# Sequential mutations in a 75-residue minibinder against a putative transcriptional regulator

The target is a putative transcriptional regulator from an unclassified member of the Caudoviricetes; the sequence shown may be one domain of it.

Target sequence: MKKMQRGERAEMLIDGAIRVIAKNGWDNLTRELVATECGVATGTVSFAFGTMEKLRDALITHAIERHTESDTMLHIIGKGLASGNEIARNAPADVKQAALNQLM

Starting binder sequence: MSLAEKREKLKEETNKWIEKVMKADSEEEKERIRSEGEKYIAELLEKLFGKPGLSDAKKKEIKKVIAVVVADLIQ

The predicted pose of the binder on its target:
């Protein structure tokens, strides 16, 4: 297995987490599902992000940046808003409105 | 009314309310519209989706996000 640079691994794990969310929904996201999706050990996910809260923050940040790319991005933002996540709350108003419409 | 039609009605009424808040000329008017609309949308959610329909968890989720979005429009 080739070693990745730190940022490349985090990005690969984020991409895998998004696939997990697209298949299973935000509420079913776990380190184990992400690890299985990415073909890595669960500890690799923990090392990259620390806590599930930090993984969720990274996912929400990613989704805001890419909110026009898919309904999955809007789904992630909407779930962040519903949970009171500060990153989601501070997203641009139009992004939050789009996420609300996806959620309804 | 089908589930899809109920969801569209909710979206339509919510977006109308958001537009009214955005168009209001004063903070007092924005707060009046926010308060009245929040009550109306909560009642609409129960009327359209009380039984059978969206879960209580999903209804709470929608109400929470609506409140967050509208709060930004006032500030």
């Amino acid at each position: 297995m080739k070693k990745m640079q730190r940022g490349e691994r985090a990005e690969m794990l984020i991409d895998g987490a998004i696939r997990v969310i697209a298949k299973n929904g935000w509420d079913n996201l776990t380190r184990e599902l992400v690890a299985t999706e990415c073909g890595v050990a669960t500890g690799t996910v923990s090392f990259a992000f620390g806590t599930m809260e930090k993984l969720r923050d990274a996912l929400i940040t990613h989704a805001i940046e890419r909110h026009t790319e898919s309904d999955t991005m809007l789904h992630i933002i909407g779930k962040g808003l519903a949970s009171g996540n500060e990153i989601a709350r501070n997203a641009p108003a139009d992004v939050k409105q789009a996420a609300l419409n996806q959620l309804m | 009314m089908s589930l899809a039609e109920k969801r569209e009605k909710l979206k339509e009424e919510t977006n109308k309310w958001i537009e009214k808040v955005m168009k209001a000329d004063s903070e007092e008017e924005k707060e009046r519209i926010r308060s009245e609309g929040e009550k109306y949308i909560a009642e609409l959610l129960e009327k359209l989706f009380g039984k059978p329909g969206l879960s209580d968890a999903k209804k709470k989720e929608i109400k929470k996000v609506i409140a967050v979005v509208v709060a930004d429009l006032i500030q």

Structures and binding outcomes alike are computed; nothing here has been measured.

1. The first mutant carries L10Y + N15V, both in binder helix 1. In the starting design, the first incumbent, Leu10 packs against target Met104 and Asn15 makes only marginal contact with target Asn101. The predicted effect is neutral, and the incumbent stands. Neither new side chain holds a steady target contact. Binder Lys11 and Thr14 lose Met104, and Lys58 loses its hydrogen bond to the backbone of target Leu103, while binder Phe49 gains Met104. These shifts may roughly offset one another.

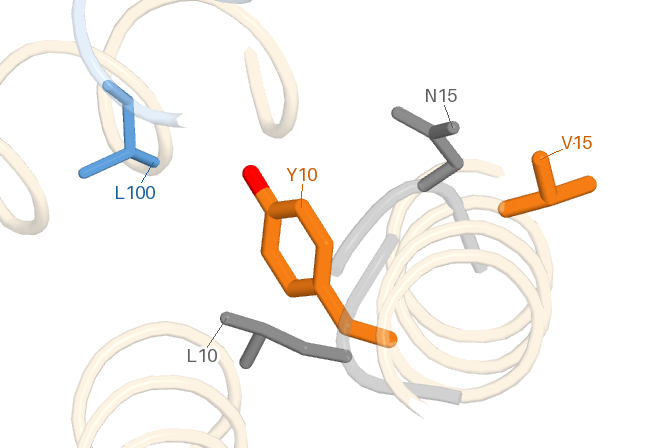
Close-up of L10Y + N15V, with the old side chains in gray, the new ones in orange and target Leu100 in blue. These views use one predicted model apiece and draw its polar contacts as dashes; the text follows the consensus of the predictions, so the two can differ.

2. E61D + D72E exchanges the two acids of helix 3. Glu61 forms a salt bridge with target Lys79, packs on target Ala82 and Leu103, and sits near the like-charged target Asp27; Asp72 pairs with target Lys96. The mutant is predicted to impair binding, so neither mutation is kept. Both salt bridges survive, and Glu72 adds packing on target Ala93, but Asp61 no longer reaches Leu103. The shorter side chain at 61 is a plausible cause, though the pair is not separated.

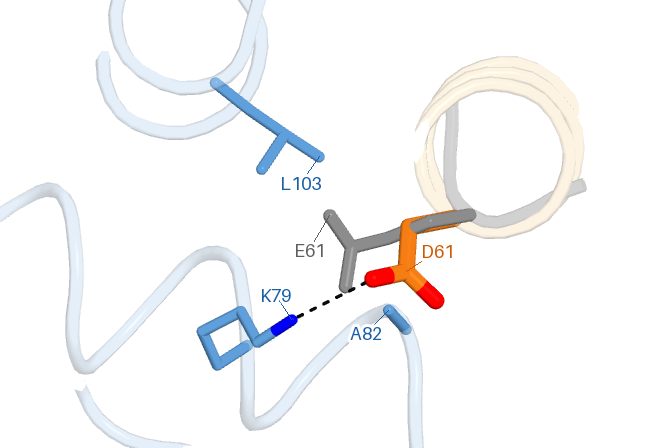
Close-up of E61D, with target Lys79, Ala82 and Leu103.

3. V69T + D72N alters neighboring contacts on helix 3: Val69 packs on target Lys96 and Leu100, and Asp72 forms a salt bridge with Lys96. The predicted effect is strongly negative, and the incumbent is unchanged. The model no longer places the binder reliably, so no new contacts can be read. Asn72 lacks the charge that attracts Lys96, and Thr69 is more polar than valine; either could contribute.

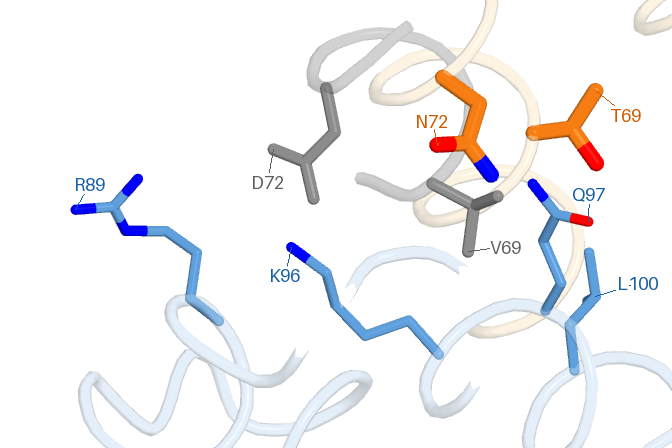
Close-up of V69T + D72N laid onto the earlier design's pose, with target Arg89, Lys96, Gln97 and Leu100.

4. T14L + V69N pairs a helix 1 site with a helix 3 site. Thr14 packs on target Met104, and Val69 on target Lys96 and Leu100. Binding is predicted to be much impaired, and the mutant is dropped. It has no trustworthy pose. Polar asparagine is probably a poor partner for Leu100, but the part played by Leu14 remains unknown.

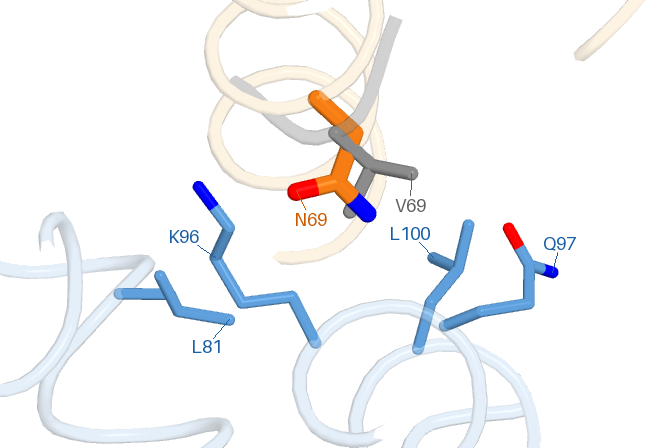
Close-up of V69N, with target Leu81, Lys96, Gln97 and Leu100.

5. E61R + V65I changes Glu61, which bridges to target Lys79, and Val65, which packs among target Leu81, Ala82, Leu100 and Leu103. The predicted effect is negative by a wide margin; the starting design remains the incumbent. The interface is not confidently modelled. Arg61 would put a positive charge where Glu61 met Lys79, a likely source of repulsion, though the added bulk of Ile65 may also matter.

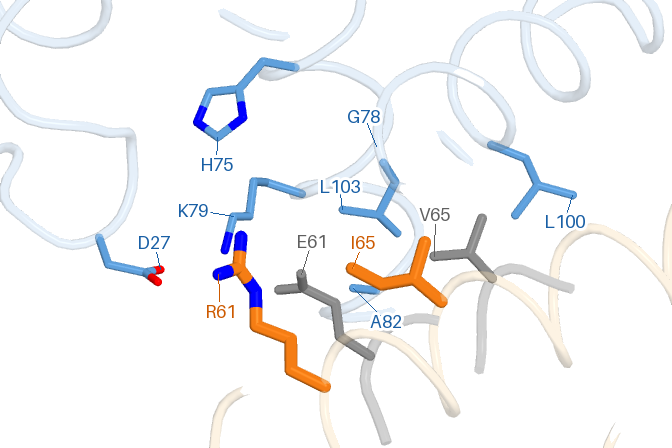
Close-up of E61R + V65I laid onto the earlier design's pose, with target Asp27, His75, Gly78, Lys79, Ala82, Leu100 and Leu103.

6. K64E + V68I returns to helix 3, where Lys64 packs on target Ala82 and Val68 has only slight contact with target Leu81 and Arg89. The mutant is predicted to improve binding greatly and becomes the incumbent, carrying both mutations forward. Glu64 makes less contact with Ala82 than lysine did, whereas Ile68 now packs on Leu81. The larger nonpolar side chain at 68 may account for part of the gain.

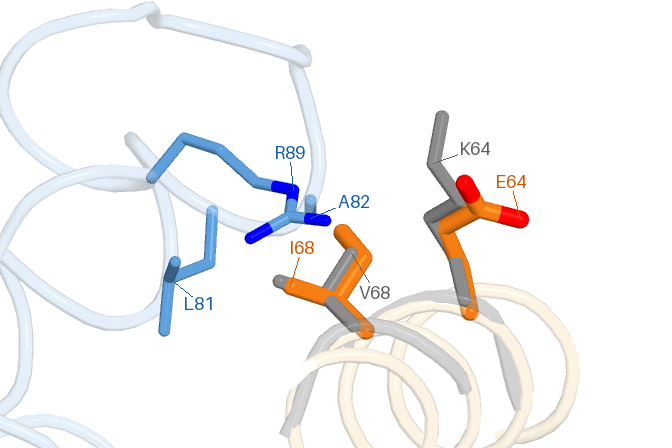
Close-up of K64E + V68I, with target Leu81, Ala82 and Arg89.

7. L10W + E64L is built on the new incumbent. Leu10 packs on target Met104; Glu64 lies at the edge of target Ala82. A strongly negative effect is predicted, and both mutations are discarded. Trp10 only grazes target Gln97, and Leu64 gains nothing over glutamate. Arg7 loses its hydrogen bond to the backbone of Met104, and Lys11 and Thr14 lose their packing there. The bulk of tryptophan may disturb this end of the interface.

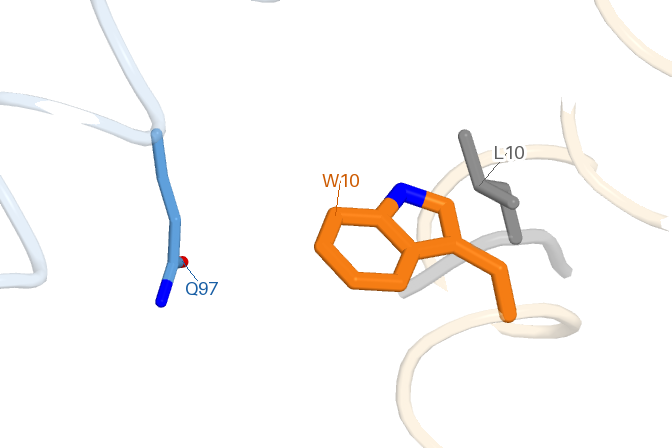
Close-up of L10W with the old binder laid onto the new pose, showing target Gln97.

8. K59R + I68V joins a residue without steady target contact, Lys59, to Ile68, which packs on target Leu81. Binding is predicted to be far weaker, and the incumbent holds. Arg59 still touches nothing, while Val68 packs on target Arg89 instead of Leu81. Binder Asn15 also loses its hydrogen bond to target Asn101. The smaller side chain at 68 is the likelier cause, though not an isolated one.

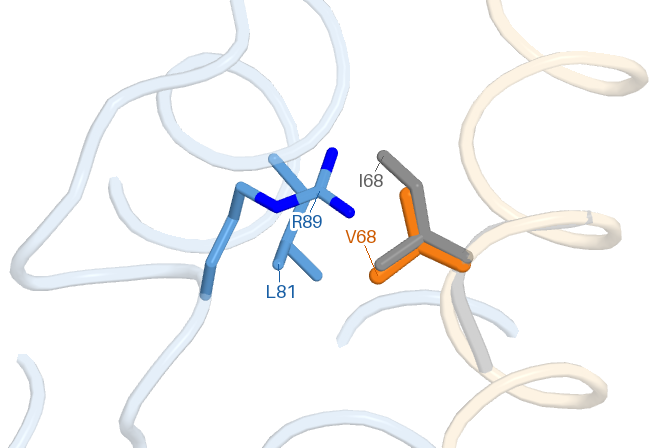
Close-up of I68V, with target Leu81 and Arg89.

9. L10R + I68M replaces two nonpolar contacts, Leu10 on target Met104 and Ile68 on target Leu81. The predicted effect is again strongly negative, leaving the incumbent in place. No dependable binding pose emerges. Charged Arg10 is a doubtful substitute for leucine beside Met104, but Met68 could be equally responsible.

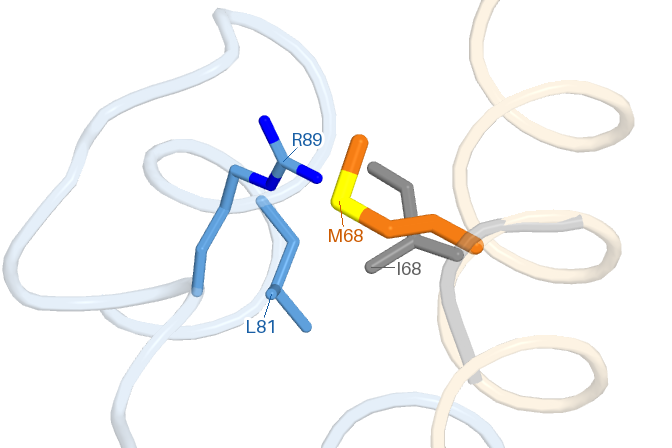
Close-up of I68M, with target Leu81 and Arg89.

10. V65Y + V69Q affects two valines of helix 3. Val65 packs on target Leu81, Ala82, Leu100 and Leu103; Val69 packs on target Lys96 and Leu100. This mutant is predicted to impair binding severely and is not adopted. Its placement on the target is uncertain. Tyr65 is much larger than valine and Gln69 is polar, so crowding, lost nonpolar contact or both may be at work.

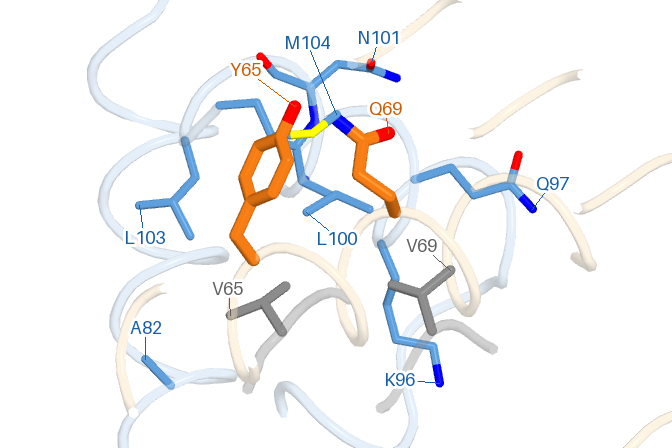
Close-up of V65Y + V69Q laid onto the earlier design's pose, with target Ala82, Lys96, Gln97, Leu100, Asn101, Leu103 and Met104.

11. I66V + D72Y changes Ile66, which packs on target Leu100, and Asp72, which forms a salt bridge with target Lys96. The effect is predicted to be negative and large, and the incumbent persists. The model gives no pose worth interpreting. Tyr72 removes the negative charge facing Lys96, a likely loss, while the slight trimming at 66 cannot be judged separately.

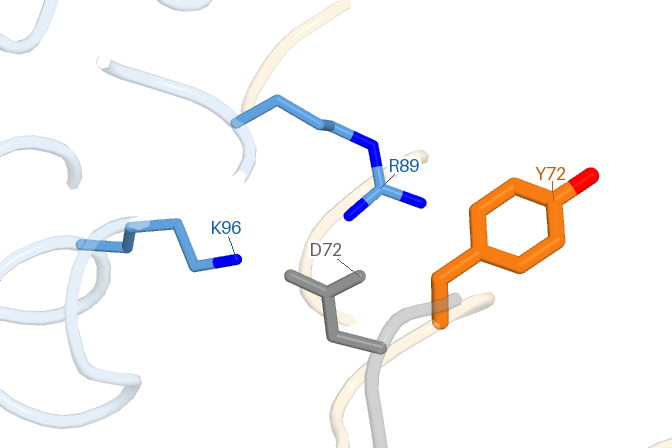
Close-up of D72Y laid onto the earlier design's pose, with target Arg89 and Lys96.

12. L54M + A57K concerns two residues without steady target contact, Leu54 in a loop and Ala57 in helix 3. The predicted effect is positive, and both mutations enter the incumbent. Lys57 forms a salt bridge with target Asp27, despite lying near the like-charged Lys79, while Met54 still touches nothing. Lys58 gives up its packing on target Leu103. The new charge pairing probably helps.

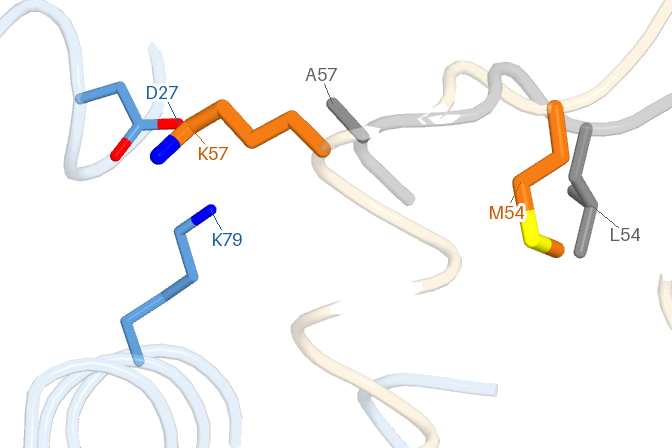
Close-up of L54M + A57K, with target Asp27 and Lys79.

13. I18L + K60E combines Ile18 of helix 1, which lies at the margin of target Gln97 and Leu100, with Lys60 of helix 3, which has no steady target contact. The mutant is predicted to improve binding and becomes the incumbent. Leu18 keeps the same marginal contacts and Glu60 makes none, so the contacts do not explain the gain.

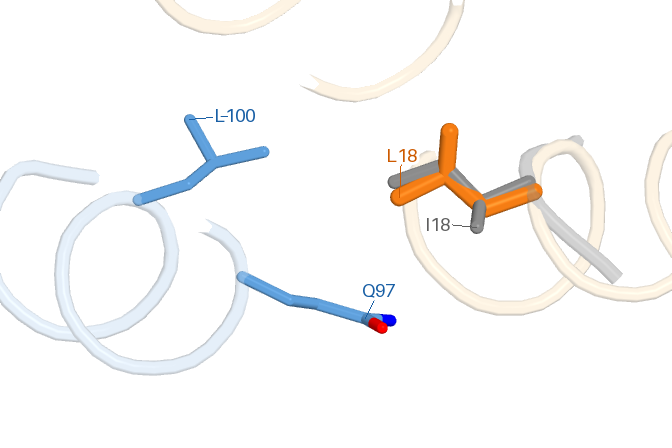
Close-up of I18L, with target Gln97 and Leu100.

14. R7K + I68L modifies Arg7, whose side chain hydrogen-bonds to the backbone of target Met104, and Ile68, which packs on target Leu81 and Arg89. Binding is predicted to be impaired, and the incumbent is retained. Lys7 has only slight contact with Met104, and Leu68 keeps Leu81 but loses Arg89. Weaker contact at both sites fits the result.

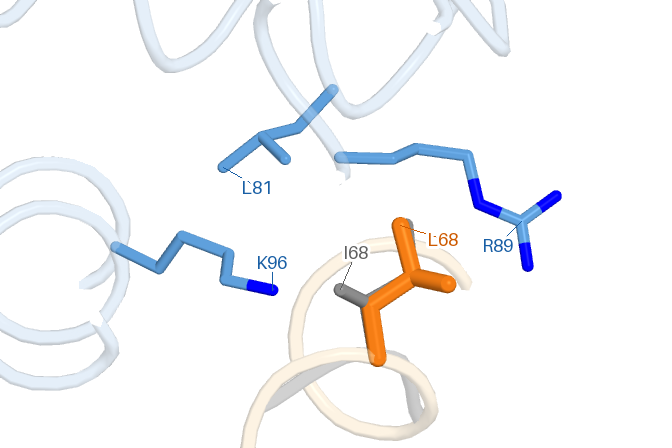
Close-up of I68L, with target Leu81, Arg89 and Lys96.

15. K11S + N15A shortens two helix 1 side chains. Lys11 packs on target Met104, and Asn15 hydrogen-bonds to target Asn101. A large negative effect is predicted, so neither mutation advances. Ser11 makes only faint contact with Asn101 and Met104, and Ala15 makes none; Arg7 packs on Met104 but loses its hydrogen bond there. The reduced reach of the two new residues is a reasonable explanation.

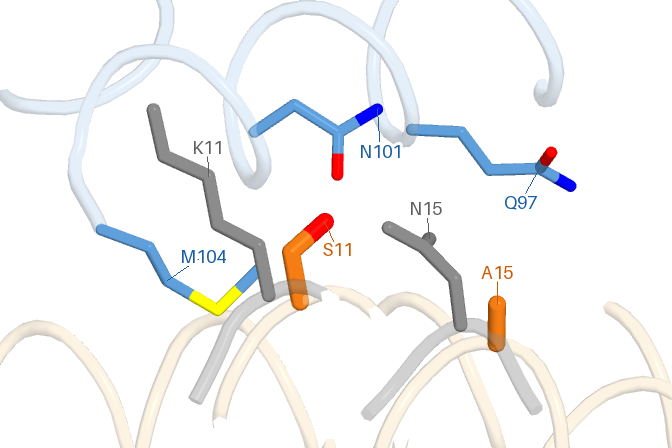
Close-up of K11S + N15A, with target Gln97, Asn101 and Met104.

16. R7M + V69H alters Arg7, hydrogen-bonded to the backbone of target Met104, and Val69, packed on target Lys96, Gln97 and Leu100. The mutant is predicted to bind far less well, and the incumbent stays. No confident arrangement is recovered. Met7 cannot replace arginine's side-chain hydrogen bond, and His69 is more polar than valine; the two effects remain entangled.

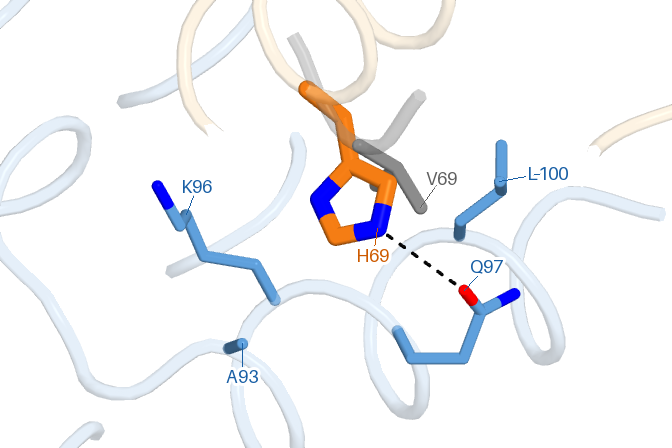
Close-up of V69H, with target Ala93, Lys96, Gln97 and Leu100.

17. K11E + L18Y changes Lys11, which packs on target Met104, and Leu18, which has marginal contact with target Gln97 and Leu100. The predicted effect is heavily negative, and the mutant is rejected. Neither new residue holds a target contact. Arg7 and Asn15 lose their hydrogen bonds to the target, and Thr14 loses Met104. The larger Tyr18 may push helix 1 away, but the reversed charge at 11 could also contribute.

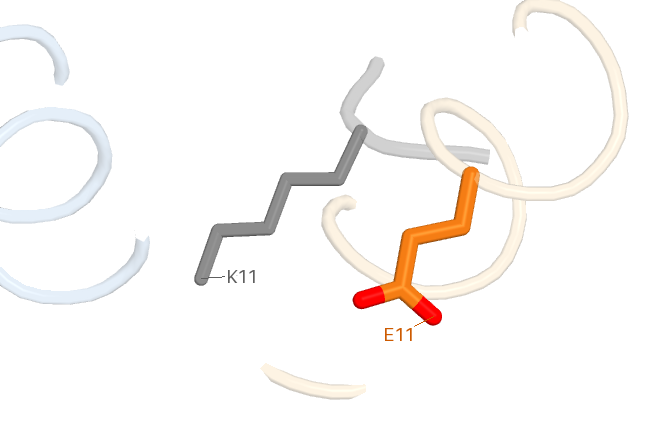
Close-up of K11E with the old binder laid onto the new pose; no target residue is close enough to be drawn.

18. T14V + W17F pairs Thr14, which packs on target Met104, with Trp17, which has no steady target contact. The predicted effect is positive, and the mutant becomes the incumbent. Val14 still packs on Met104 and Phe17 remains without contact. Lys11 gains packing on target Asn101, while Asn15 loses its hydrogen bond to that residue. Nonpolar valine may suit Met104 better than threonine.

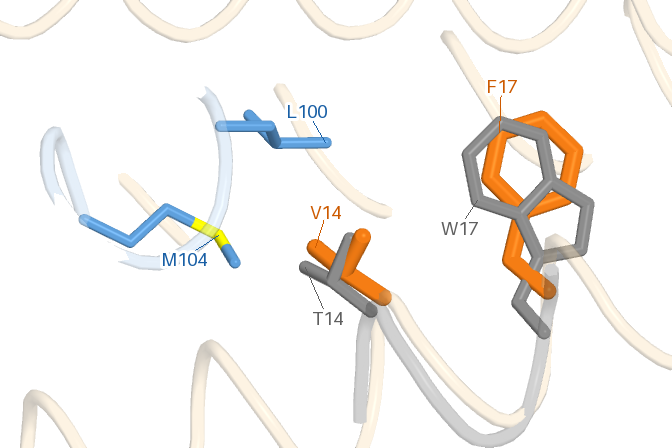
Close-up of T14V + W17F, with target Leu100 and Met104.

19. E61T + I62A removes the acid that bridges to target Lys79 and trims Ile62, which packs on target Leu103 and Met104. Binding is predicted to be greatly impaired, and the incumbent is kept. The pose is too uncertain to read. Thr61 cannot supply the lost charge, and Ala62 offers less nonpolar surface, so both may contribute.

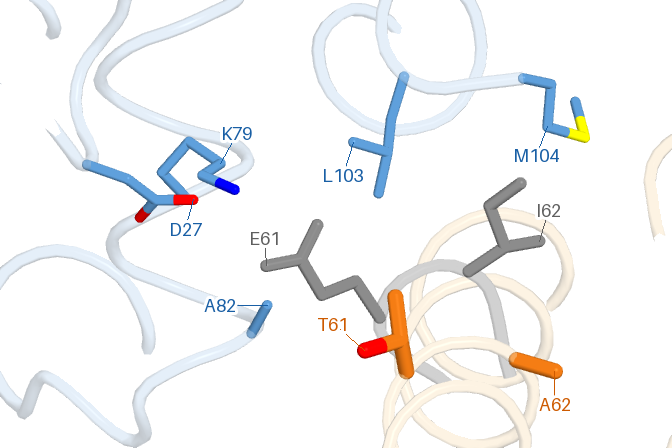
Close-up of E61T + I62A laid onto the earlier design's pose, with target Asp27, Lys79, Ala82, Leu103 and Met104.

The overall best design is therefore the T14V + W17F mutant, which also carries K64E, V68I, L54M, A57K, I18L and K60E. Its predicted improvement over the starting design is large.

Final binder sequence: MSLAEKREKLKEEVNKFLEKVMKADSEEEKERIRSEGEKYIAELLEKLFGKPGMSDKKKEEIKEVIAIVVADLIQ

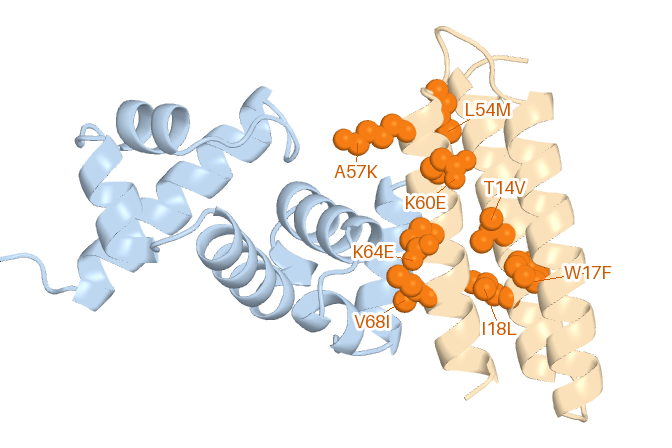
The whole final complex, with the target in pale blue, the binder in pale orange and the side chains that differ from the start as orange spheres.

For this target, the predictions favor a nonpolar strip on binder helix 3, flanked by matched charges. Val65, Ile66 and Val69 meet the target surface around Leu81, Leu100 and Leu103, and Ile62 extends it to Met104. At 69, threonine, asparagine, glutamine and histidine all appear in strongly negative mutants, so polar residues are best avoided there. At 68, isoleucine is favored over valine, leucine and methionine. Isoleucine and tyrosine at 65 also fare badly. Each of these changes has a partner, so the individual costs remain uncertain.

Charge needs similar care. Position 61 favors glutamate facing target Lys79: aspartate is predicted to be worse, and arginine and threonine much worse, always in pairs. Position 72 favors aspartate near target Lys96; even glutamate, which keeps the salt bridge, belongs to a weaker pair. Lys57 offers a promising partner for target Asp27.

On helix 1, the region around target Met104 favors Leu10, Lys11 and a compact nonpolar residue at 14, with Arg7 nearby. Tryptophan or arginine at 10, and serine or glutamate at 11, are poor prospects, although tyrosine at 10 is neutral in its pair. The Asn15 hydrogen bond to target Asn101 seems dispensable, since the best design lacks it.